Nanobody replacements against a YlbF family regulator

The starting design is a nanobody (VHH) modelled against the helices of a YlbF family regulator from Bacillota. Every structure and binding effect here is computed, not measured.

Target sequence: MPIIAKAMELGTEIANSGELKAFREAEAAVLANAEAYDLIRQYQNGQREIQEARAGGRVLSDEQQQDFQAMQEKLMANTVVKNYFESQQRFDQVIQTINQILQQAISGNSCSGSSGG

Starting design: QVQLQESGGGLVQAGGSLRLSCAASEHLSDIYAMGWFRQAPGKEREFVAAIRLGDGSTYYADSVKGRFTISRDNAKRTQYLQMSSLKPEDTAVYYCAALKGGILRSILEGYAYWGQGTQVTVSS

Backbone model:
């Protein structure tokens, strides 16, 4: 299938991208650094608590909200953690751009039938 | 009900070796990564090792790098943790865990599927 062959080519380009490589290296650096790993675990736990509170109709106290903000500042002060989030954001942008291209092709192809496809 | 089953734990002397196994149920599909975590009494659970299934990449906590090796047999749906040069501080309950698939997954995401754990005790 021509579509599948093109998808495999795209997958190869993504797998070899500098953005994915940087993200993978940042993941490894966090896992090798106990302080960085602990900070990310705390952040994930805080995020889950907020989501569970909203689902259960509870409101976080002002102290809880300020504690979460202070934790986020600690995360971005840690160079290993900061690099992880920044590399993840750069890779996410690549994927989002690809998704936008696909969405436009699927939604808008009817008007450009001159391509013959 | 059990989606992940660990085995291979036991008592071993310092300097010894053990191989842990973790078998995944056929009903646990679309696995992105498998991990090993451990928890010693009175301590929080800590990361040990992980393997990403798509590309075979392996990850290790600094405390076990060079001594432990994670591997996987895809046909058997089983991952292994080969532990060598064991130290008393490696004593813990070891848990196998799985993270299901997705395009934008990170090996650092919270694992949702856990085994019951297997005890490893390293005597001096």
């Amino acid at each position: 299938m021509p579509i599948i062959a093109k998808a495999m080519e795209l997958g190869t380009e993504i797998a070899n991208s500098g953005e994915l490589k940087a993200f993978r290296e940042a993941e490894a650096a966090v896992l090798a650094n106990a302080e960085a790993y602990d900070l990310i675990r705390q952040y994930q736990n805080g995020q889950r608590e907020i989501q569970e509170a909203r689902a259960g109709g509870r409101v976080l106290s002002d102290e809880q909200q300020q504690d979460f903000q202070a934790m986020q500042e600690k995360l971005m002060a840690n160079t290993v953690v900061k690099n992880y989030f920044e590399s993840q954001q750069r890779f996410d942008q690549v994927i989002q751009t690809i998704n936008q291209i696909l969405q436009q092709a699927i939604s808008g192809n009817s008007c450009s039938g001159s391509s013959g496809g | 009900q059990v989606q992940l089953q660990e085995s291979g734990g036991g008592l071993v002397q310092a300097g010894g070796s053990l191989r842990l196994s973790c078998a995944a149920s056929e009903h646990l599909s679309d696995i992105y990564a498998m991990g090993w975590f451990r928890q010693a009494p009175g301590k929080e659970r800590e990361f040990v090792a992980a393997i990403r299934l798509g590309d075979g990449s392996t990850y290790y906590a600094d405390s076990v790098k060079g001594r432990f090796t994670i591997s996987r047999d895809n046909a058997k749906r089983t991952q292994y943790l080969q532990m060598s040069s064991l130290k008393p501080e490696d004593t813990a309950v070891y848990y196998c865990a799985a993270l299901k698939g997705g395009i934008l997954r990170s090996i650092l995401e919270g694992y949702a599927y856990w085994g019951q754990g297997t005890q490893v005790t390293v005597s001096s």

Numbering runs sequentially along each chain, without an antibody scheme. The binder's CDR3 lays Leu104, Ile107 and Leu108 against the target, while its Ser106 hydrogen-bonds to target Glu27 and Tyr84. CDR2 residue Arg52 also reaches Glu27, and CDR1 residue Tyr32 hydrogen-bonds to target Arg24. Binder Phe47 and Tyr59 flank target Leu31. Each design below makes one replacement in the reference, the best design so far.

1. Is p.Arg52Thr likely to improve, impair or maintain binding? Result: It likely impairs binding severely. Binder Arg52 forms a salt bridge with target Glu27 and rests against target Arg24, despite their like charges. Short, neutral threonine probably cannot replace that bridge, and the design finds no reliable pose.

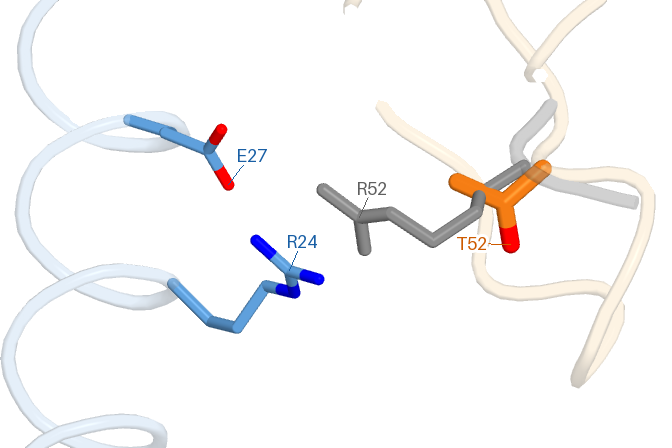
The p.Arg52Thr replacement on the reference pose near target Arg24 and Glu27, with the old side chain gray, the new one orange and target residues blue. Throughout, dashed lines are the polar contacts of just the one model drawn; a bond that most other predictions lack is treated as absent in the text.

2. Does p.Leu108Gln make the binder hold the target better? Result: No, predicted binding is far worse. Leu108 nestles against target Val30, Leu31 and Tyr84, and its backbone hydrogen-bonds to Gln44. A polar amide seems ill suited to this hydrophobic patch, and the binder's placement becomes uncertain.

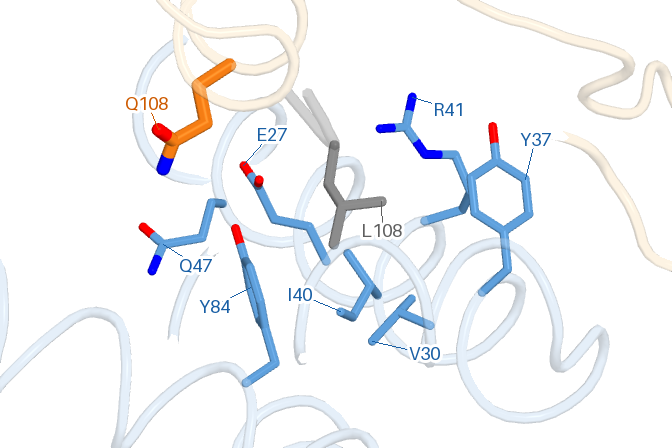
The p.Leu108Gln replacement on the reference pose, with target residues including Val30, Ile40 and Tyr84.

3. What is the call on p.Gly110Asp: keep, cut or indifferent? Result: Keep; predicted binding improves, and this becomes the reference. In CDR3, Gly110 grazes target Arg41 and Gln44, while aspartate grazes only Gln44. These contacts do not explain the gain, though a negative charge near Arg41 may help.

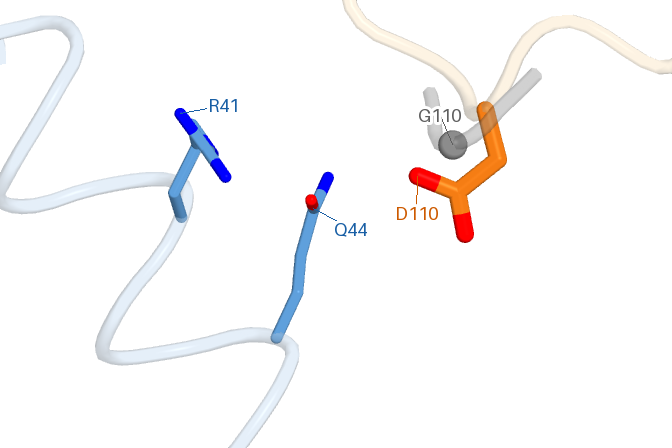
The p.Gly110Asp replacement beside target Arg41 and Gln44.

4. Suppose someone swaps in p.Ile107Val. Is that an upgrade? Result: No, a large predicted downgrade. Ile107 lies against target Glu27 and Leu31, with a backbone hydrogen bond to Glu27. Valine, one carbon smaller, may fill the space too poorly; no dependable pose emerges.

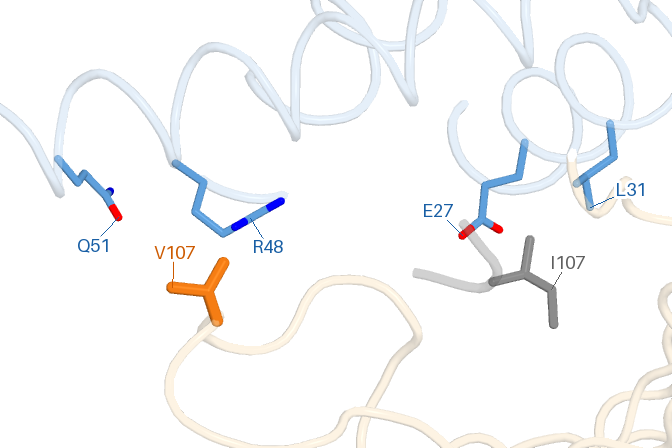
The p.Ile107Val replacement on the reference pose, with target residues including Glu27 and Leu31.

5. What verdict does p.Leu104Phe earn? Result: Unfavourable; computed binding goes down. Phenylalanine meets target Phe91 and Ile95 just as leucine does, so the contacts leave the loss unexplained. A rigid, flat ring may fit them less comfortably.

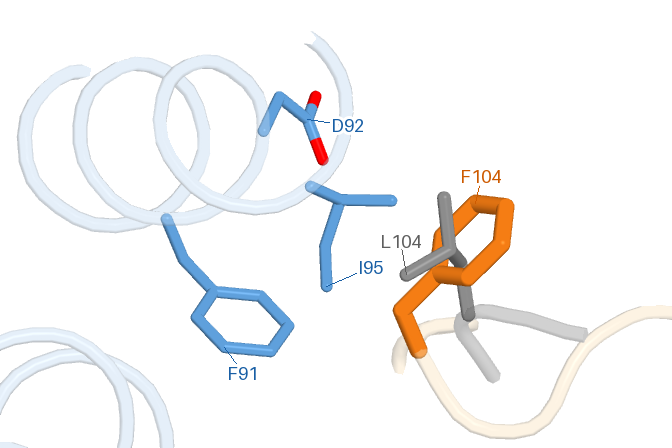
The p.Leu104Phe replacement beside target Phe91, Asp92 and Ile95.

6. Is it true that p.Ile107Leu leaves binding unaffected? Result: No, predicted binding rises, and this design is the new reference. Leucine keeps the backbone hydrogen bond to target Glu27 and the packing against Glu27 and Leu31. Elsewhere, binder framework residue Asp62 gains contact with target Ala32. Leucine has isoleucine's size but branches farther from the backbone, which may seat the binder better.

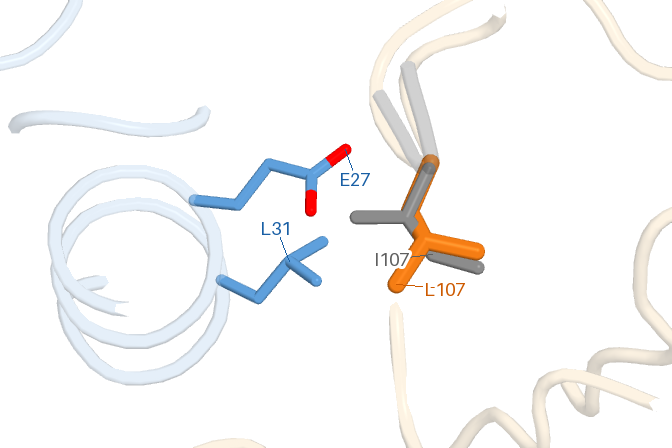
The p.Ile107Leu replacement beside target Glu27 and Leu31.

7. Should p.Leu108Ser improve, impair or maintain binding? Result: It likely impairs binding greatly. In the current reference, Leu108 touches target Tyr37 and Ile40 as well as Val30, Leu31 and Tyr84. Small, polar serine would presumably leave this patch unfilled, and the design has no convincing pose.

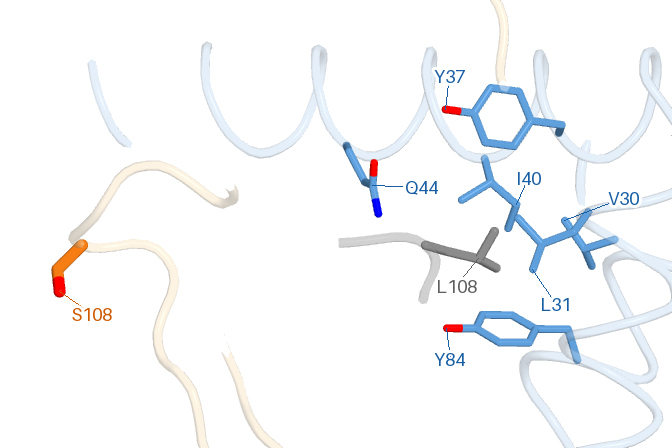
The p.Leu108Ser replacement on the reference pose, with target Val30, Leu31, Tyr37, Ile40, Gln44 and Tyr84.

8. A quick question: does p.Arg52Tyr strengthen binding? Result: No, modelled binding is much weaker. Tyrosine offers bulk and a hydroxyl but cannot reproduce arginine's salt bridge to target Glu27. The pose is unreliable, as with threonine, suggesting that size alone is not enough.

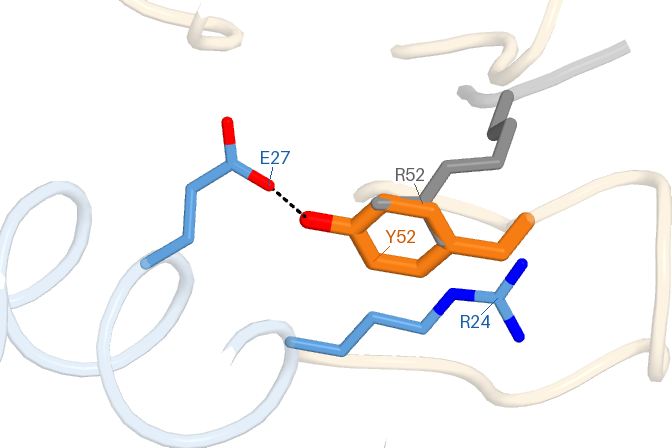
The p.Arg52Tyr replacement near target Arg24 and Glu27.

9. Keep, cut or indifferent on p.Asp110Thr? Result: Cut; predicted binding worsens sharply. In the reference as it now sits, Asp110 forms salt bridges with target Arg41 and Arg48. Threonine lacks the charge to pair with them, a plausible reason why the design finds no trustworthy placement.

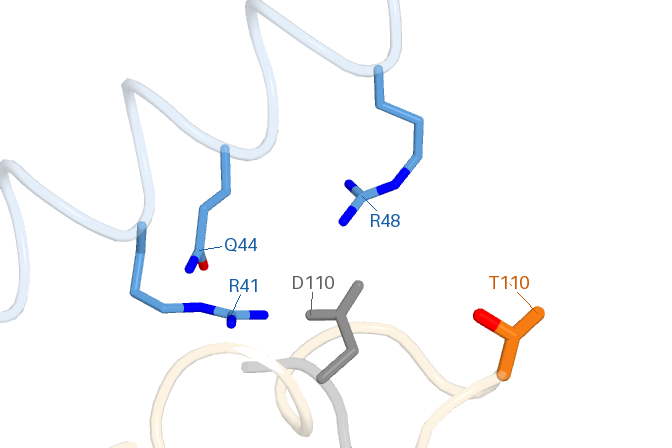
The p.Asp110Thr replacement on the reference pose, with target Arg41, Gln44 and Arg48.

10. Would swapping in p.Arg52Glu be an upgrade? Result: No, a steep computed downgrade. Glutamate could in principle pair with target Arg24, but it also puts a negative charge where arginine pairs with target Glu27. The pose is uncertain, and all three replacements here point to a need for positive charge.

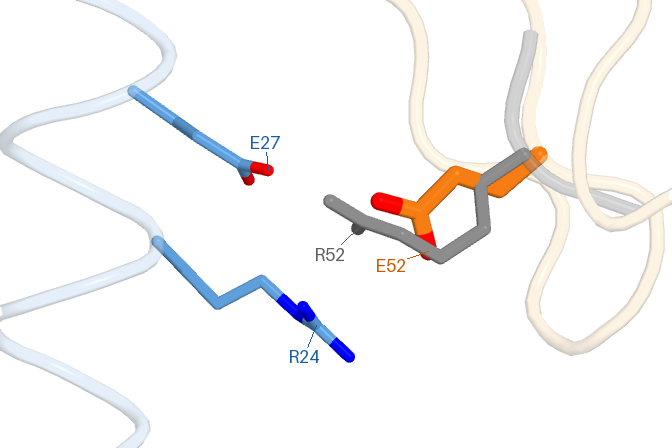
The p.Arg52Glu replacement on the reference pose, with target Arg24 and Glu27.

11. What is the verdict on p.Ser106Leu? Result: Unfavourable; predicted binding falls a long way. Ser106 hydrogen-bonds to target Glu27 and Tyr84. Leucine has no hydroxyl and needs more room, either of which could explain the absence of a credible pose.

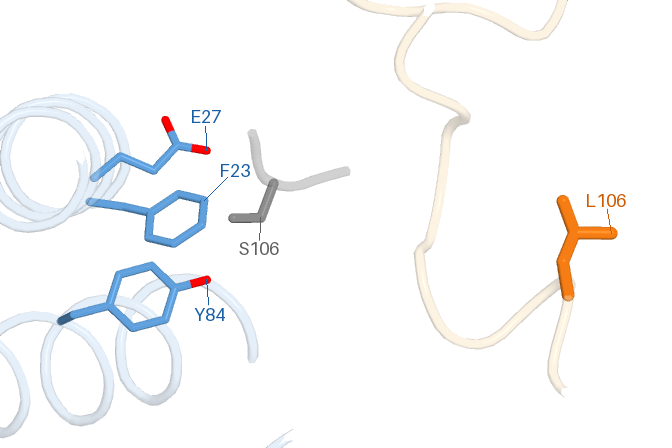
The p.Ser106Leu replacement on the reference pose, with target Phe23, Glu27 and Tyr84.

12. Is binding unaffected by p.Leu107His? Result: No, it is predicted to drop steeply. Histidine's flat, polar ring probably cannot match leucine's fit against target Glu27 and Leu31. With no reliable pose, it is unclear whether the backbone hydrogen bond to Glu27 survives.

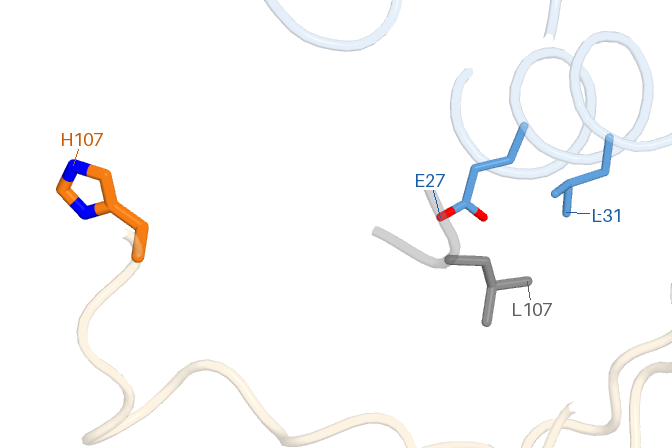
The p.Leu107His replacement on the reference pose, with target Glu27 and Leu31.

13. Is p.Arg105Ser expected to improve, impair or maintain binding? Result: It likely impairs binding badly. Arg105 only brushes target Phe23 and Glu27, yet serine leaves the binder's position in doubt. Such light contacts do not account for this; arginine may support the shape of CDR3 or complement the charge of Glu27.

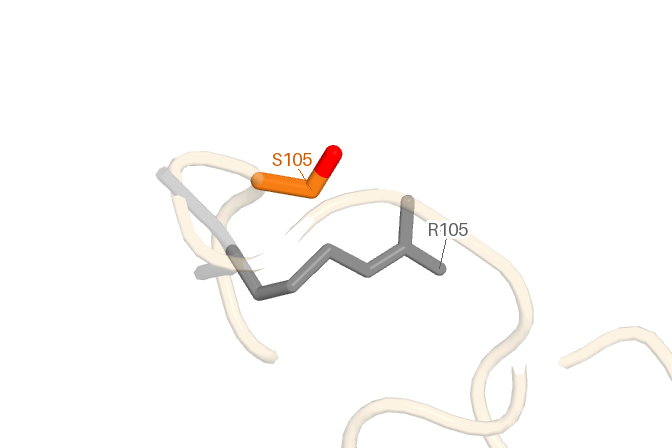
The p.Arg105Ser replacement, with no target residue close enough to draw.

14. Does p.Leu104His make for tighter binding? Result: No, computed binding is far worse. Leu104 sits against hydrophobic target Phe91 and Ile95, while the histidine design has no dependable pose. Both rings tried here do worse than leucine, and polarity may explain why histidine costs more than phenylalanine.

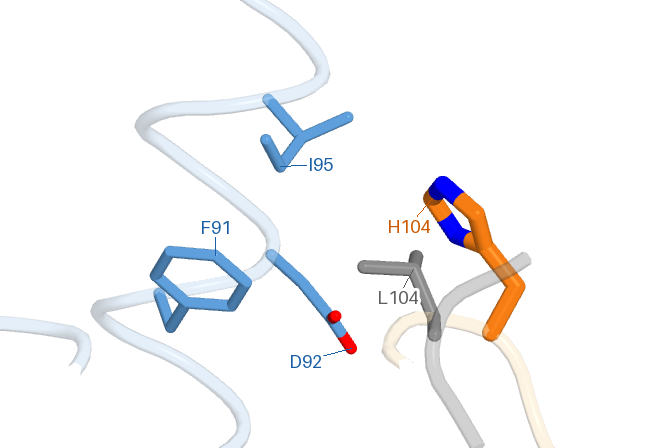
The p.Leu104His replacement near target Phe91, Asp92 and Ile95.

15. What is the call on p.Leu108Gln, this time in the current reference? Result: Cut; predicted binding again worsens greatly. Glutamine replaces the leucine lying among target Val30, Leu31, Tyr37, Ile40 and Tyr84, and no convincing pose results. The gains at binder positions 107 and 110 apparently cannot offset a polar group here.

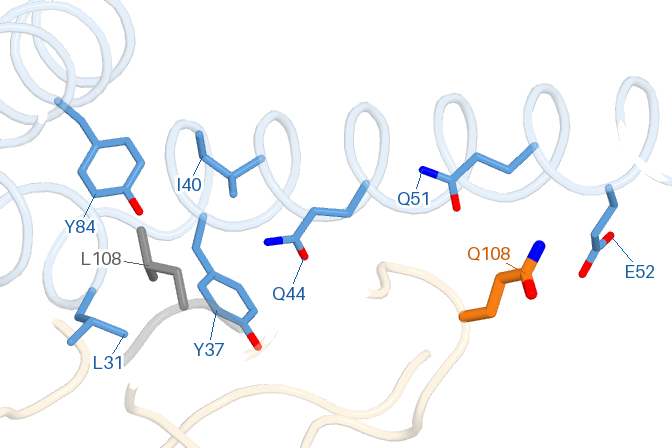
The p.Leu108Gln replacement on the reference pose, with target residues including Leu31, Tyr37, Ile40 and Tyr84.

16. Suppose p.Ser106His goes in. Would that be an upgrade? Result: No, a large modelled downgrade. Serine's hydrogen bonds to target Glu27 and Tyr84 disappear, and histidine makes no lasting target contact. The binder shifts: its Ile103 meets target Glu27 and Leu31, with a backbone hydrogen bond to Glu27, while its Arg52 loses the salt bridge and its Asp62 leaves target Ala32. Together with the leucine result, this suggests the site has little room.

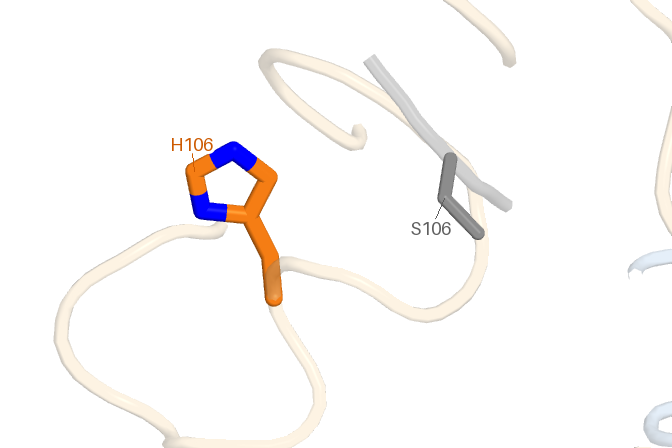
The p.Ser106His replacement, with the old binder overlaid on the new pose and no target residue close enough to draw.

17. What verdict would you give p.Glu109Arg? Result: Unfavourable; predicted binding goes down sharply. Glu109 only skims target Arg41 and Gln44, so lost contacts explain little. Reversing its charge may repel Arg41, and the design finds no reliable pose.

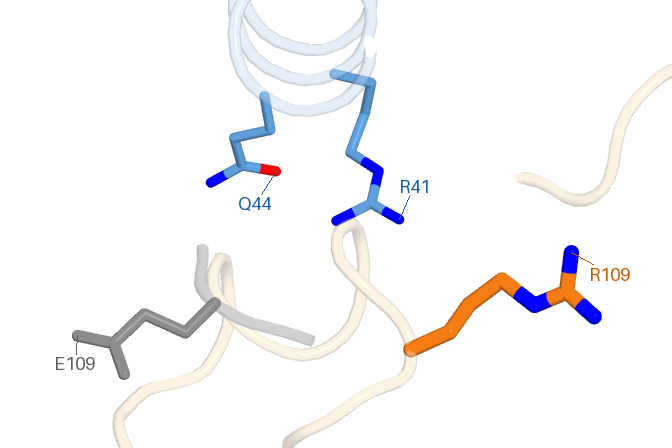
The p.Glu109Arg replacement on the reference pose, with target Arg41 and Gln44.

The best design overall is design 6, carrying p.Gly110Asp and p.Ile107Leu. It is predicted to bind far better than the start, with moderate confidence in its interface.

Final design: QVQLQESGGGLVQAGGSLRLSCAASEHLSDIYAMGWFRQAPGKEREFVAAIRLGDGSTYYADSVKGRFTISRDNAKRTQYLQMSSLKPEDTAVYYCAALKGGILRSLLEDYAYWGQGTQVTVSS

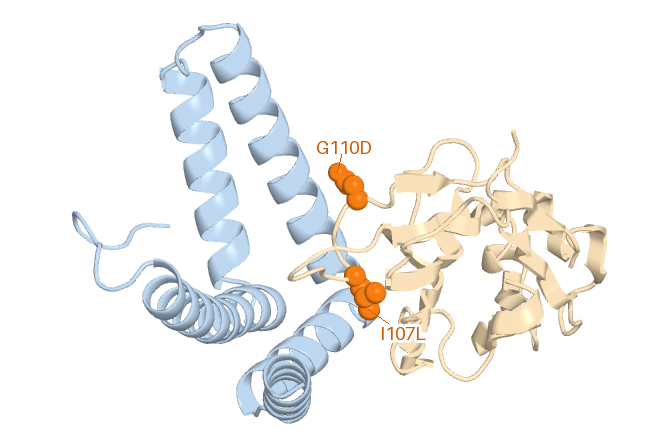
The whole final complex, with the target pale blue, the binder pale orange and the side chains of p.Ile107Leu and p.Gly110Asp as orange spheres.

What does this target want from a binder? The predictions favour a hydrophobic CDR3 centre with matched charges around it. Leucine is the preferred side chain among those tried at binder position 104, against target Phe91 and Ile95; at 107, against Glu27 and Leu31; and at 108, in the patch around Val30, Ile40 and Tyr84. Target Glu27 appears to be the polar anchor, meeting the binder's positive Arg52, small hydroxyl-bearing Ser106 and the backbone of Leu107. Target Arg41 and Arg48 suit an acidic binder Asp110. Binder Phe47, Tyr59 and Asp62 complete the interface, though their side-chain preferences are untested.

The predictions argue against polar side chains at the three leucine positions, a ring at 104, a smaller residue at 107, bulk at 106, and loss of charge at 52 or 110. They also favour keeping binder Arg105 and Glu109, however light their contacts look.